# An antibody interface on a CopG domain-containing protein

The antibody Fv covered a largely helical surface of its target, a ribbon-helix-helix CopG domain-containing protein from Selenomonadaceae. One helix presented small side chains among charged ones, while a neighboring helical segment led into a loop with backbone groups open to hydrogen bonding. All structures and binding outcomes here came from computation, and none was measured.

Target: MRNLQVLLSEEEHKGLEKRAETEGLPLSVYVRSLLLGDEDEFSAAYKEALARVTALAPGTEFNLKSLFGTDWTQSRGTKLTLGRTFYEMVRSSAVPTVKALGKDSSNIMQYKRL

Starting antibody: VH: QVQLQESGPGLVKPSETLSLTCTVSGFLVSKRNWHWVRQAPGKGLEWLGVIFKSGDTEYNTPFTSRLTISVDTSKNQFSLKLSSVTAADTAVYYCARSYTSPMDHWGQGTLVTVSS VL: EIVLTQSPDFQSVTPKEKVTITCRASQSIRPNLHWYQQKPDQSPKLLIKHILYLESGIPSRFSGSGSGTDFTLTINSLEAEDAATYYCQQAYFWPLTFGQGTKLEIK

Predicted structure:
């Protein structure tokens, strides 16, 4: 995984934040989708995770593997990045319909649809 | 606009290998997952298998010993080979695309008859 | 293997009526349940994904719902072009499986 750093003015950064909010995406996910287009496996997986969470009834427990079912086929790097990003968005209340329950005996983060 | 088109022989003799190709236009075959699904006359849908954009495959249990799905990126095609066919393999064969969602694009289907 | 059992197998229906088709899974598969429509002599068409999301271009008279292992496709105010066979399909566990289908015919 490599970082790309870009200096932005305050106005440029706020503009991108508003555009990301309009699309319902974290800023980093939005920026990756602009740079990589249809080839961004991570942004596609993140958008799908949010859509699938919406289809869960309140009280449903899940992890990312069970959420995706047979579509849990992304690259290892994408799975790891998705795991970290989804957890951070839940912890920061950016995905307020989900709470983290902690890791199970297999060290897999469990979640609950609220 | 993405289009999928199946092609191959409509008649195959018992014990031989059924070979079909799906030609993909309007999209790169290397960027999605590709399925084969079949439907015997008057019957329901039966999933056969998938090749992922990674090159990995998953096959339905009864077909694991007879089925091969492969991709040819230079021709933008993917294919099916089903060995040792019998009359029970007579069906309309569909190719389909998926990615992070279910099979959202399907070919028009091609009838394959297994008969002497 | 996850078995999907649809009900009914066949239904003769009148235009403008509400139609309900059910799909029961042999184990929990939420949200990994999808619906396809297959009109006579046509290929299947994705109708609803993830229990309740209409695919682009699908009329709003179609809706999906589900609880536990029981899932429902509803057509509000049936139209003549809705005469087709409907399949549920699970994508929770390999192999992917379809229900046996529900055929709707217009009276």
């Amino acid at each position: 995984m490599r970082n790309l750093q870009v200096l932005l003015s305050e106005e440029e950064h706020k503009g991108l934040e508003k555009r990301a909010e309009t699309e319902g995406l974290p800023l980093s996910v939005y920026v990756r989708s602009l740079l990589l287009g249809d080839e961004d496996e991570f942004s596609a997986a993140y958008k799908e995770a949010l859509a699938r969470v919406t289809a869960l009834a309140p009280g449903t427990e899940f992890n990312l593997k069970s959420l995706f079912g047979t579509d849990w086929t992304q690259s290892r790097g994408t799975k790891l990045t998705l795991g970290r990003t989804f957890y951070e968005m839940v912890r920061s209340s950016a995905v307020p319909t989900v709470k983290a329950l902690g890791k199970d005996s297999s060290n897999i983060m469990q979640y609950k649809r609220l | 606009q993405v289009q999928l088109q199946e092609s191959g022989p409509g008649l195959v003799k018992p014990s031989e290998t059924l070979s079909l190709t799906c030609t993909v236009s309007g999209f790169l075959v290397s960027k999605r997952n590709w399925h084969w699904v079949r439907q015997a006359p008057g019957k329901g849908l039966e999933w056969l298998g998938v090749i992922f954009k990674s090159g990995d495959t998953e096959y339905n249990t009864p077909f694991t010993s007879r089925l091969t799905i492969s991709v040819d990126t230079s021709k933008n095609q993917f294919s099916l080979k089903l060995s040792s066919v019998t009359a029970a393999d007579t069906a309309v064969y569909y190719c389909a695309r998926s990615y992070t969602s279910p099979m959202d694009h399907w070919g028009q289907g091609t009838l394959v008859t297994v008969s002497s | 293997e996850i078995v999907l059992t649809q009900s009914p197998d066949f239904q003769s229906v009148t235009p403008k009526e509400k139609v309900t088709i059910t799909c029961r899974a042999s184990q929990s598969i939420r949200p990994n349940l999808h619906w396809y429509q297959q009109k006579p002599d046509q290929s299947p068409k994705l109708l609803i994904k993830h229990i309740l999301y209409l695919e682009s271009g699908i009329p709003s008279r179609f809706s999906g719902s589900g609880s536990g292992t029981d899932f429902t496709l509803t057509i509000n105010s049936l139209e003549a072009e809705d005469a087709a066979t409907y399949y549920c399909q699970q994508a929770y566990f390999w192999p992917l499986t379809f229900g046996q289908g529900t055929k709707l015919e217009i009276k």

HC and LC mark the antibody's heavy and light chains, each numbered sequentially. Every mutant was made from and compared with the parent, the best design up to that point.

## The light chain loops at the target helix

Replacing LC Pro31 with Leu in CDR-L1 sent computed binding sharply down. The proline had rested against target Arg52, Leu56 and Leu67, whereas the mutant could not be placed reliably. Proline is compact and restricts the backbone, so its size, its rigidity or both may have mattered.

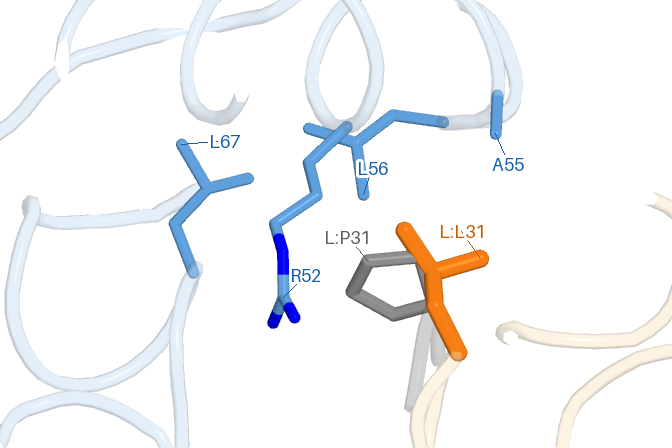
LC Pro31 to Leu, with the old side chain gray, the new one orange, and target Arg52, Ala55, Leu56 and Leu67 blue. In every panel, a dashed line is a polar contact in that particular model; the text goes by what most predictions agree on, which may be fewer bonds.

LC Tyr53 to Leu, in CDR-L2, gave a poorer predicted binder. Tyrosine had lain against target Ala51 and Thr54 and hydrogen-bonded to the Ala51 backbone. The mutant's binding geometry was uncertain, but leucine offers neither a flat ring nor a hydroxyl, which could explain the decline.

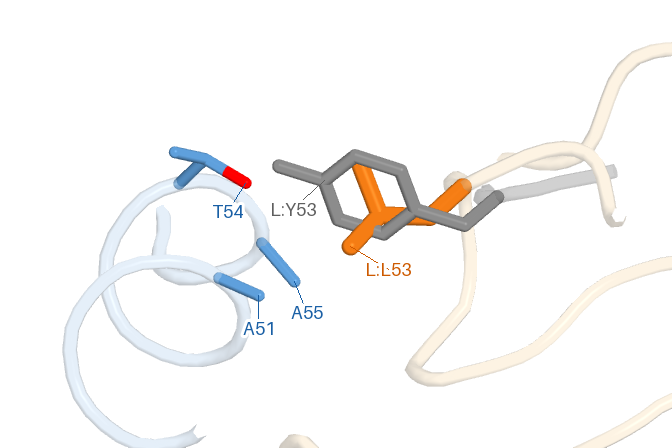
LC Tyr53 to Leu beside target Ala51, Thr54 and Ala55.

## CDR-H3 and the acidic residues

HC Thr100 to Phe scored above the parent and was carried forward. Threonine had touched target Glu48, with a backbone hydrogen bond to Arg52. Phenylalanine lacked that bond but reached target Phe68 and Asp71 as well as Glu48. Nearby, HC Tyr99 met target Ala44, and HC Ser101 gained hydrogen bonding to Asp71. The benefit may have come from the broader ring or from these neighbors.

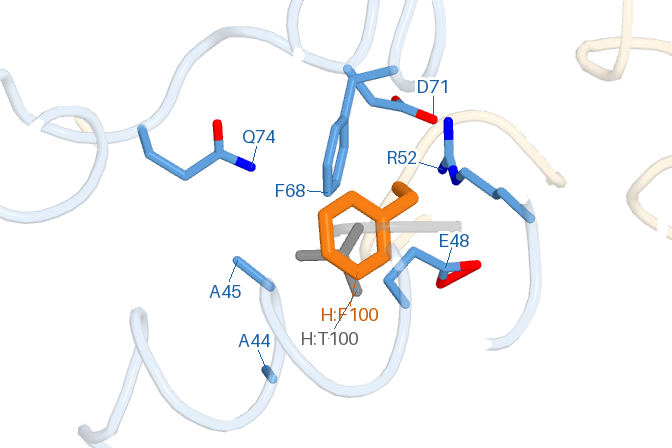
HC Thr100 to Phe among target Glu48, Arg52, Phe68 and Asp71.

## Light chain contacts with helix and loop

With LC Tyr53 to Asn, the antibody was predicted to bind far more weakly. Asparagine only grazed target Ala51, without tyrosine's hydrogen bond. LC Tyr92 also lost a backbone hydrogen bond to target Thr70, although LC Arg30 gained a bond to Thr60. Together with the leucine result, this suggested that the site needed reach as well as polarity.

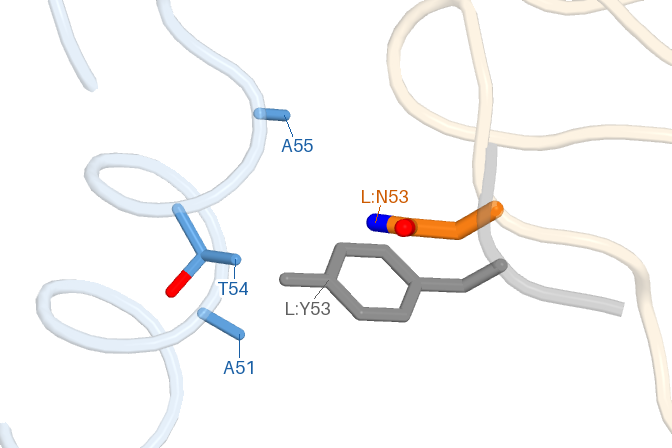
LC Tyr53 to Asn near target Ala51, Thr54 and Ala55.

LC Leu96 to Tyr, in CDR-L3, scored far below the parent. Leucine had sat against target Thr70, and no dependable complex emerged for the mutant. The larger, stiffer side chain may have crowded the target loop.

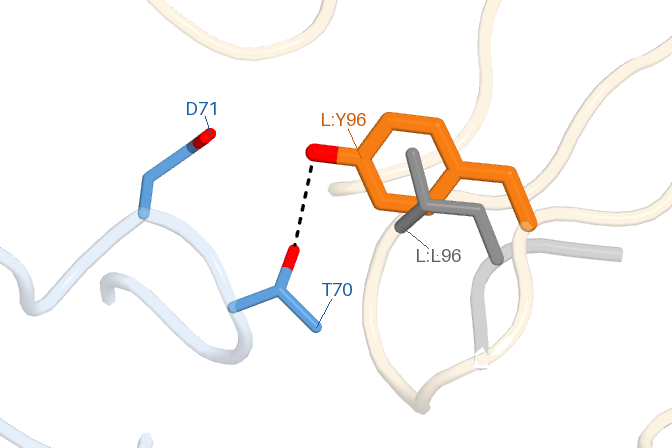
LC Leu96 to Tyr next to target Thr70 and Asp71.

Combining LC Pro31 to Leu with LC Tyr92 to Lys made a much poorer predicted binder. In the parent, the proline met target Arg52, Leu56 and Leu67, while the tyrosine touched Ser66 and paired its backbone with that of Thr70. The mutant's placement was unresolved. Because the proline replacement had already been damaging alone, the effect of lysine could not be judged.

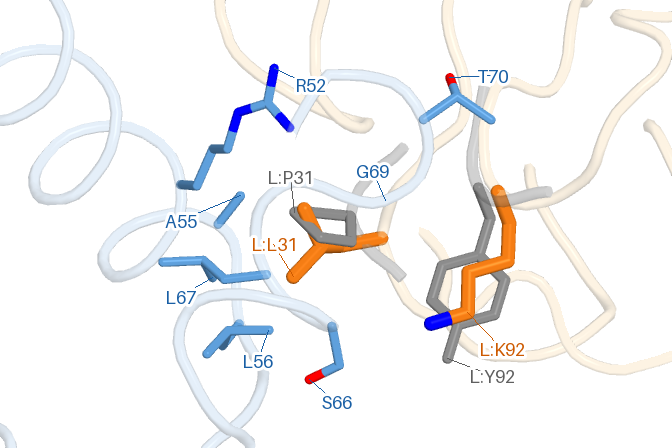
LC Pro31 to Leu and LC Tyr92 to Lys with target Arg52, Leu56, Ser66, Leu67 and Thr70.

## CDR-H3 and CDR-L1 across the helices

HC Tyr99 to Trp left computed binding about level, and the parent was retained. Tryptophan kept the contact with target Ala44 and added Glu41, while HC Phe100 reached Ala44 and Ala45. LC Arg30 gained a hydrogen bond to the target's Ala55 backbone, but LC Asn32 lost its bond to the Phe68 backbone. These gains and losses may have offset each other.

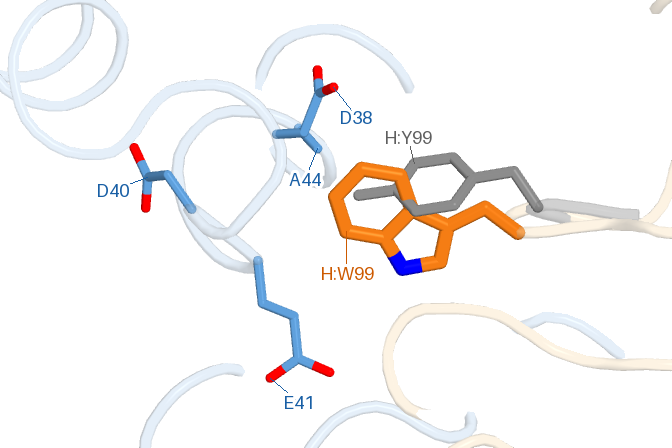
HC Tyr99 to Trp near target Glu41 and Ala44.

Computed binding went down steeply with LC Asn32 to Leu. Asparagine's hydrogen bond to the target's Phe68 backbone gave way to packing against Arg52 and Phe68. LC Pro31 also lost touch with target Leu67, and LC Tyr92 lost its backbone bond to Thr70. A nonpolar side chain cannot satisfy a peptide group, and this one apparently disturbed the surrounding fit too.

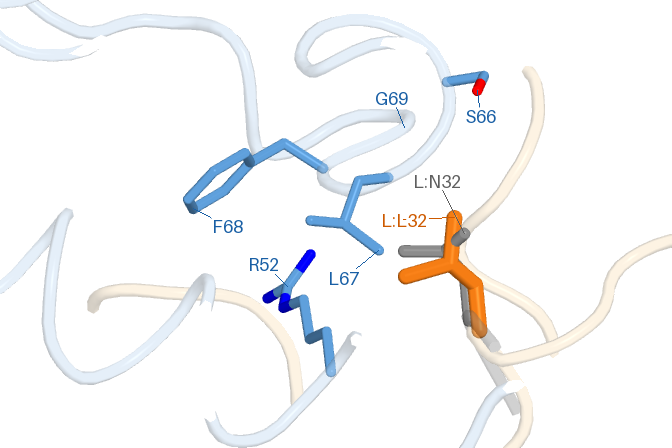
LC Asn32 to Leu beside target Arg52, Ser66, Leu67 and Phe68.

The LC Pro31 to Tyr mutant was predicted to bind much more weakly. No trustworthy arrangement replaced proline's fit against target Arg52, Leu56 and Leu67. Aliphatic and aromatic replacements had now both fared badly, consistent with a site suited to a small, rigid residue.

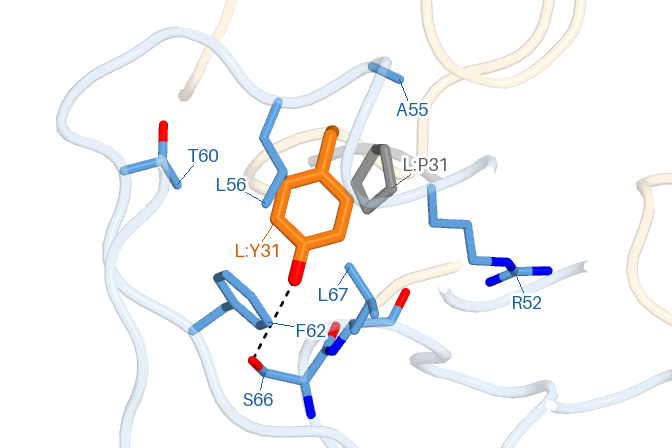
LC Pro31 to Tyr among target Arg52, Leu56, Phe62 and Leu67.

HC Phe100 to Trp scored about even with the parent and was not kept. The indole preserved contacts with target Glu48, Phe68 and Asp71 and extended to Ala44 and Ala45, but LC His50 lost its hydrogen bond to Glu48. There seemed to be room for a larger ring, though no net reward for it.

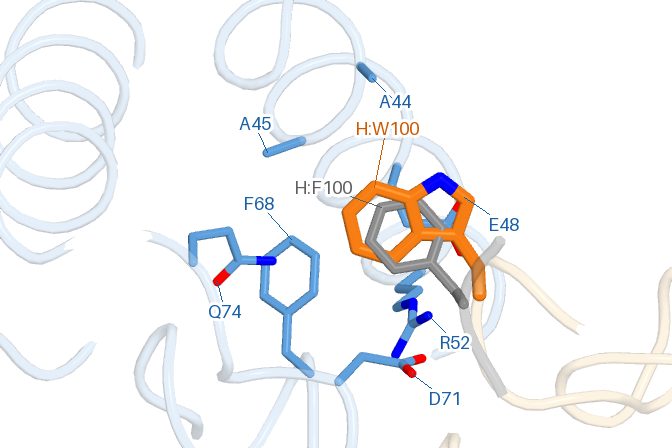
HC Phe100 to Trp with target Ala44, Ala45, Glu48, Phe68 and Asp71.

Pairing HC Phe100 to Thr with LC Asn32 to Val drove computed binding far down. The pair removed both the ring that met target Glu48, Phe68 and Asp71 and the amide that bonded to the Phe68 backbone. The resulting complex was too uncertain to interpret, and this mutant alone could not apportion the loss.

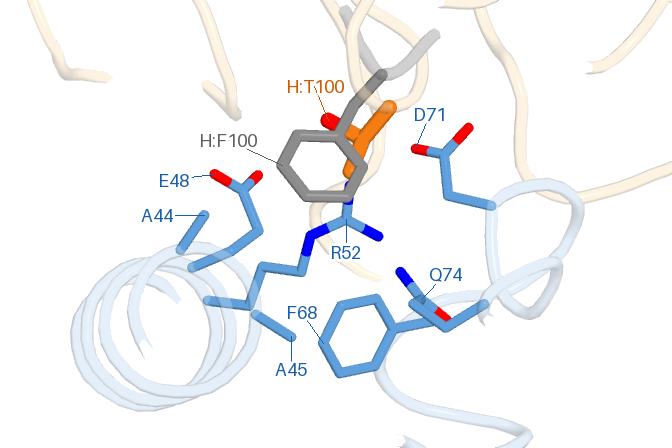
HC Phe100 to Thr near target Glu48, Arg52, Phe68 and Asp71.

## Light chain side chains around target Ala55 and Thr70

LC Leu52 to Ala together with LC Phe93 to Tyr scored far below the parent. Leucine had leaned on target Ala55, while phenylalanine only brushed Thr70. The mutant had no reliable bound geometry. Alanine may have been too short, or the added hydroxyl poorly accommodated, but neither was tested separately.

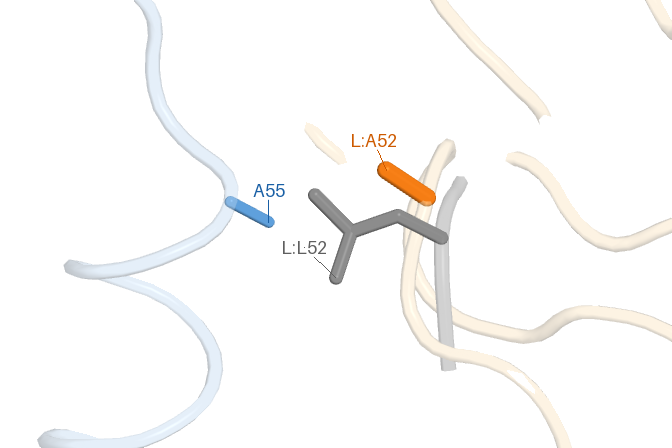
LC Leu52 to Ala opposite target Ala55.

LC Leu52 to Ile together with LC Phe93 to Leu made a better predicted binder, which became the parent. Isoleucine kept the contact with target Ala55 and added Thr54, while LC Leu93 still only brushed Thr70. LC Asn32 switched its hydrogen bond from the target's Phe68 backbone to that of Ser66, and LC His50 lost its bond to Glu48. Isoleucine branches close to the backbone and may have fitted the helix better, but the credit belonged to the pair.

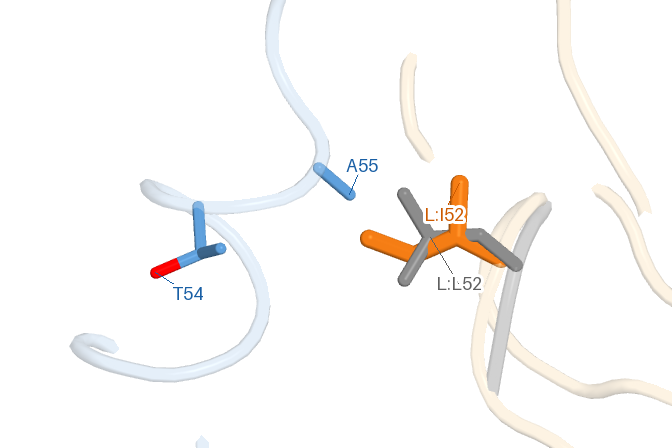
LC Leu52 to Ile opposite target Thr54 and Ala55.

## CDR-L1 beside the target strand

LC Arg30 to Leu was predicted to bind more tightly and was carried forward. Arginine had lain against target Leu56 and Thr60, whereas leucine merely skimmed those residues and Ser66. These lighter contacts did not explain the gain. One possibility was that a flexible, charged side chain had been costly to hold there.

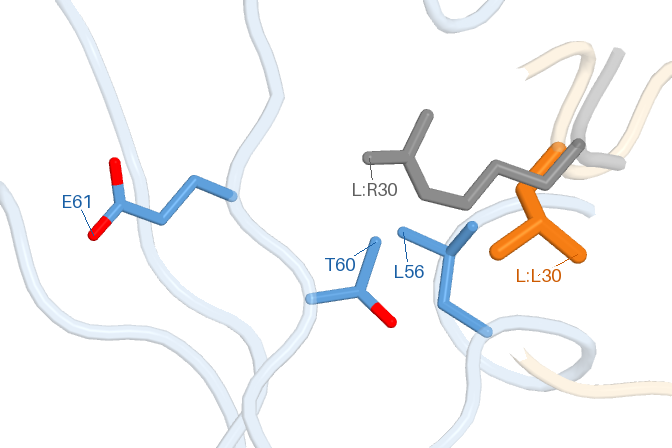
LC Arg30 to Leu near target Leu56, Thr60 and Glu61.

## CDR-H3 at target Glu48 and Asp71

HC Phe100 to Thr, now on its own, left computed binding essentially unchanged, so the parent kept phenylalanine. The ring had touched target Glu48 and Asp71, while threonine reached only Asp71. Phenylalanine's earlier advantage thus seemed to depend on its surroundings, and in this parent it no longer rested against target Phe68.

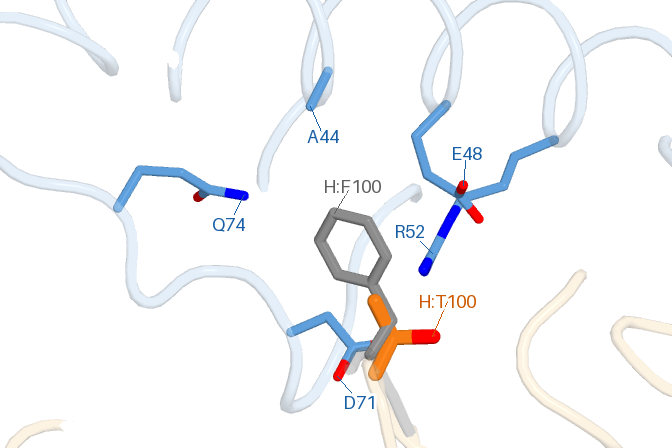
HC Phe100 to Thr beside target Glu48, Arg52 and Asp71.

## The whole interface

The best design combined HC Thr100 to Phe with LC Arg30 to Leu, LC Leu52 to Ile and LC Phe93 to Leu. It was a far better predicted binder than the starting antibody, and its interface was modelled with confidence.

Final antibody: VH: QVQLQESGPGLVKPSETLSLTCTVSGFLVSKRNWHWVRQAPGKGLEWLGVIFKSGDTEYNTPFTSRLTISVDTSKNQFSLKLSSVTAADTAVYYCARSYFSPMDHWGQGTLVTVSS VL: EIVLTQSPDFQSVTPKEKVTITCRASQSILPNLHWYQQKPDQSPKLLIKHIIYLESGIPSRFSGSGSGTDFTLTINSLEAEDAATYYCQQAYLWPLTFGQGTKLEIK

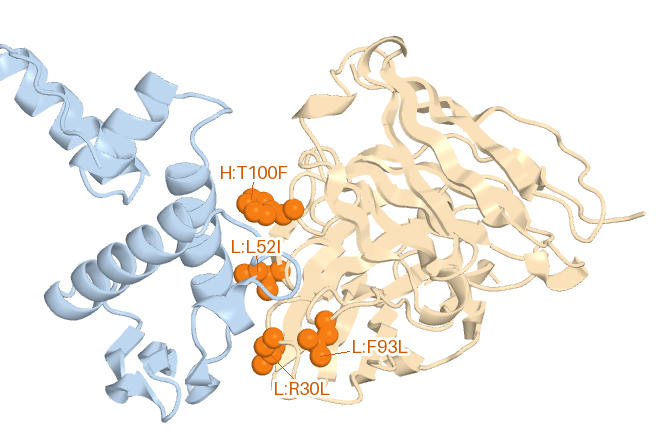
The final complex, with the target pale blue, the antibody pale orange and side chains that differ from the start as orange spheres.

The predictions favored a close light chain fit. Along the helical surface, this meant compact proline at LC 31, tyrosine at LC 53 reaching the target's Ala51 backbone, and asparagine at LC 32 bonding to the backbone at Ser66 or Phe68. Target Thr70 was held by backbone hydrogen bonds from LC Ala91 and Tyr92 and by packing from LC Trp94 and Leu96. Leucine was preferred over arginine at LC 30, and LC Ile52 and Leu93 were favored as a pair.

The heavy chain was more permissive. HC Ser101 hydrogen-bonded to target Asp71, and phenylalanine at HC 100 helped in one setting, while tryptophan at HC 99 or 100 brought no clear gain. The replacements to avoid, by these predictions, were bulkier residues at LC 31 or 96, a nonpolar residue at LC 32, shorter nonaromatic ones at LC 53, and the combination of LC Ala52 with Tyr93.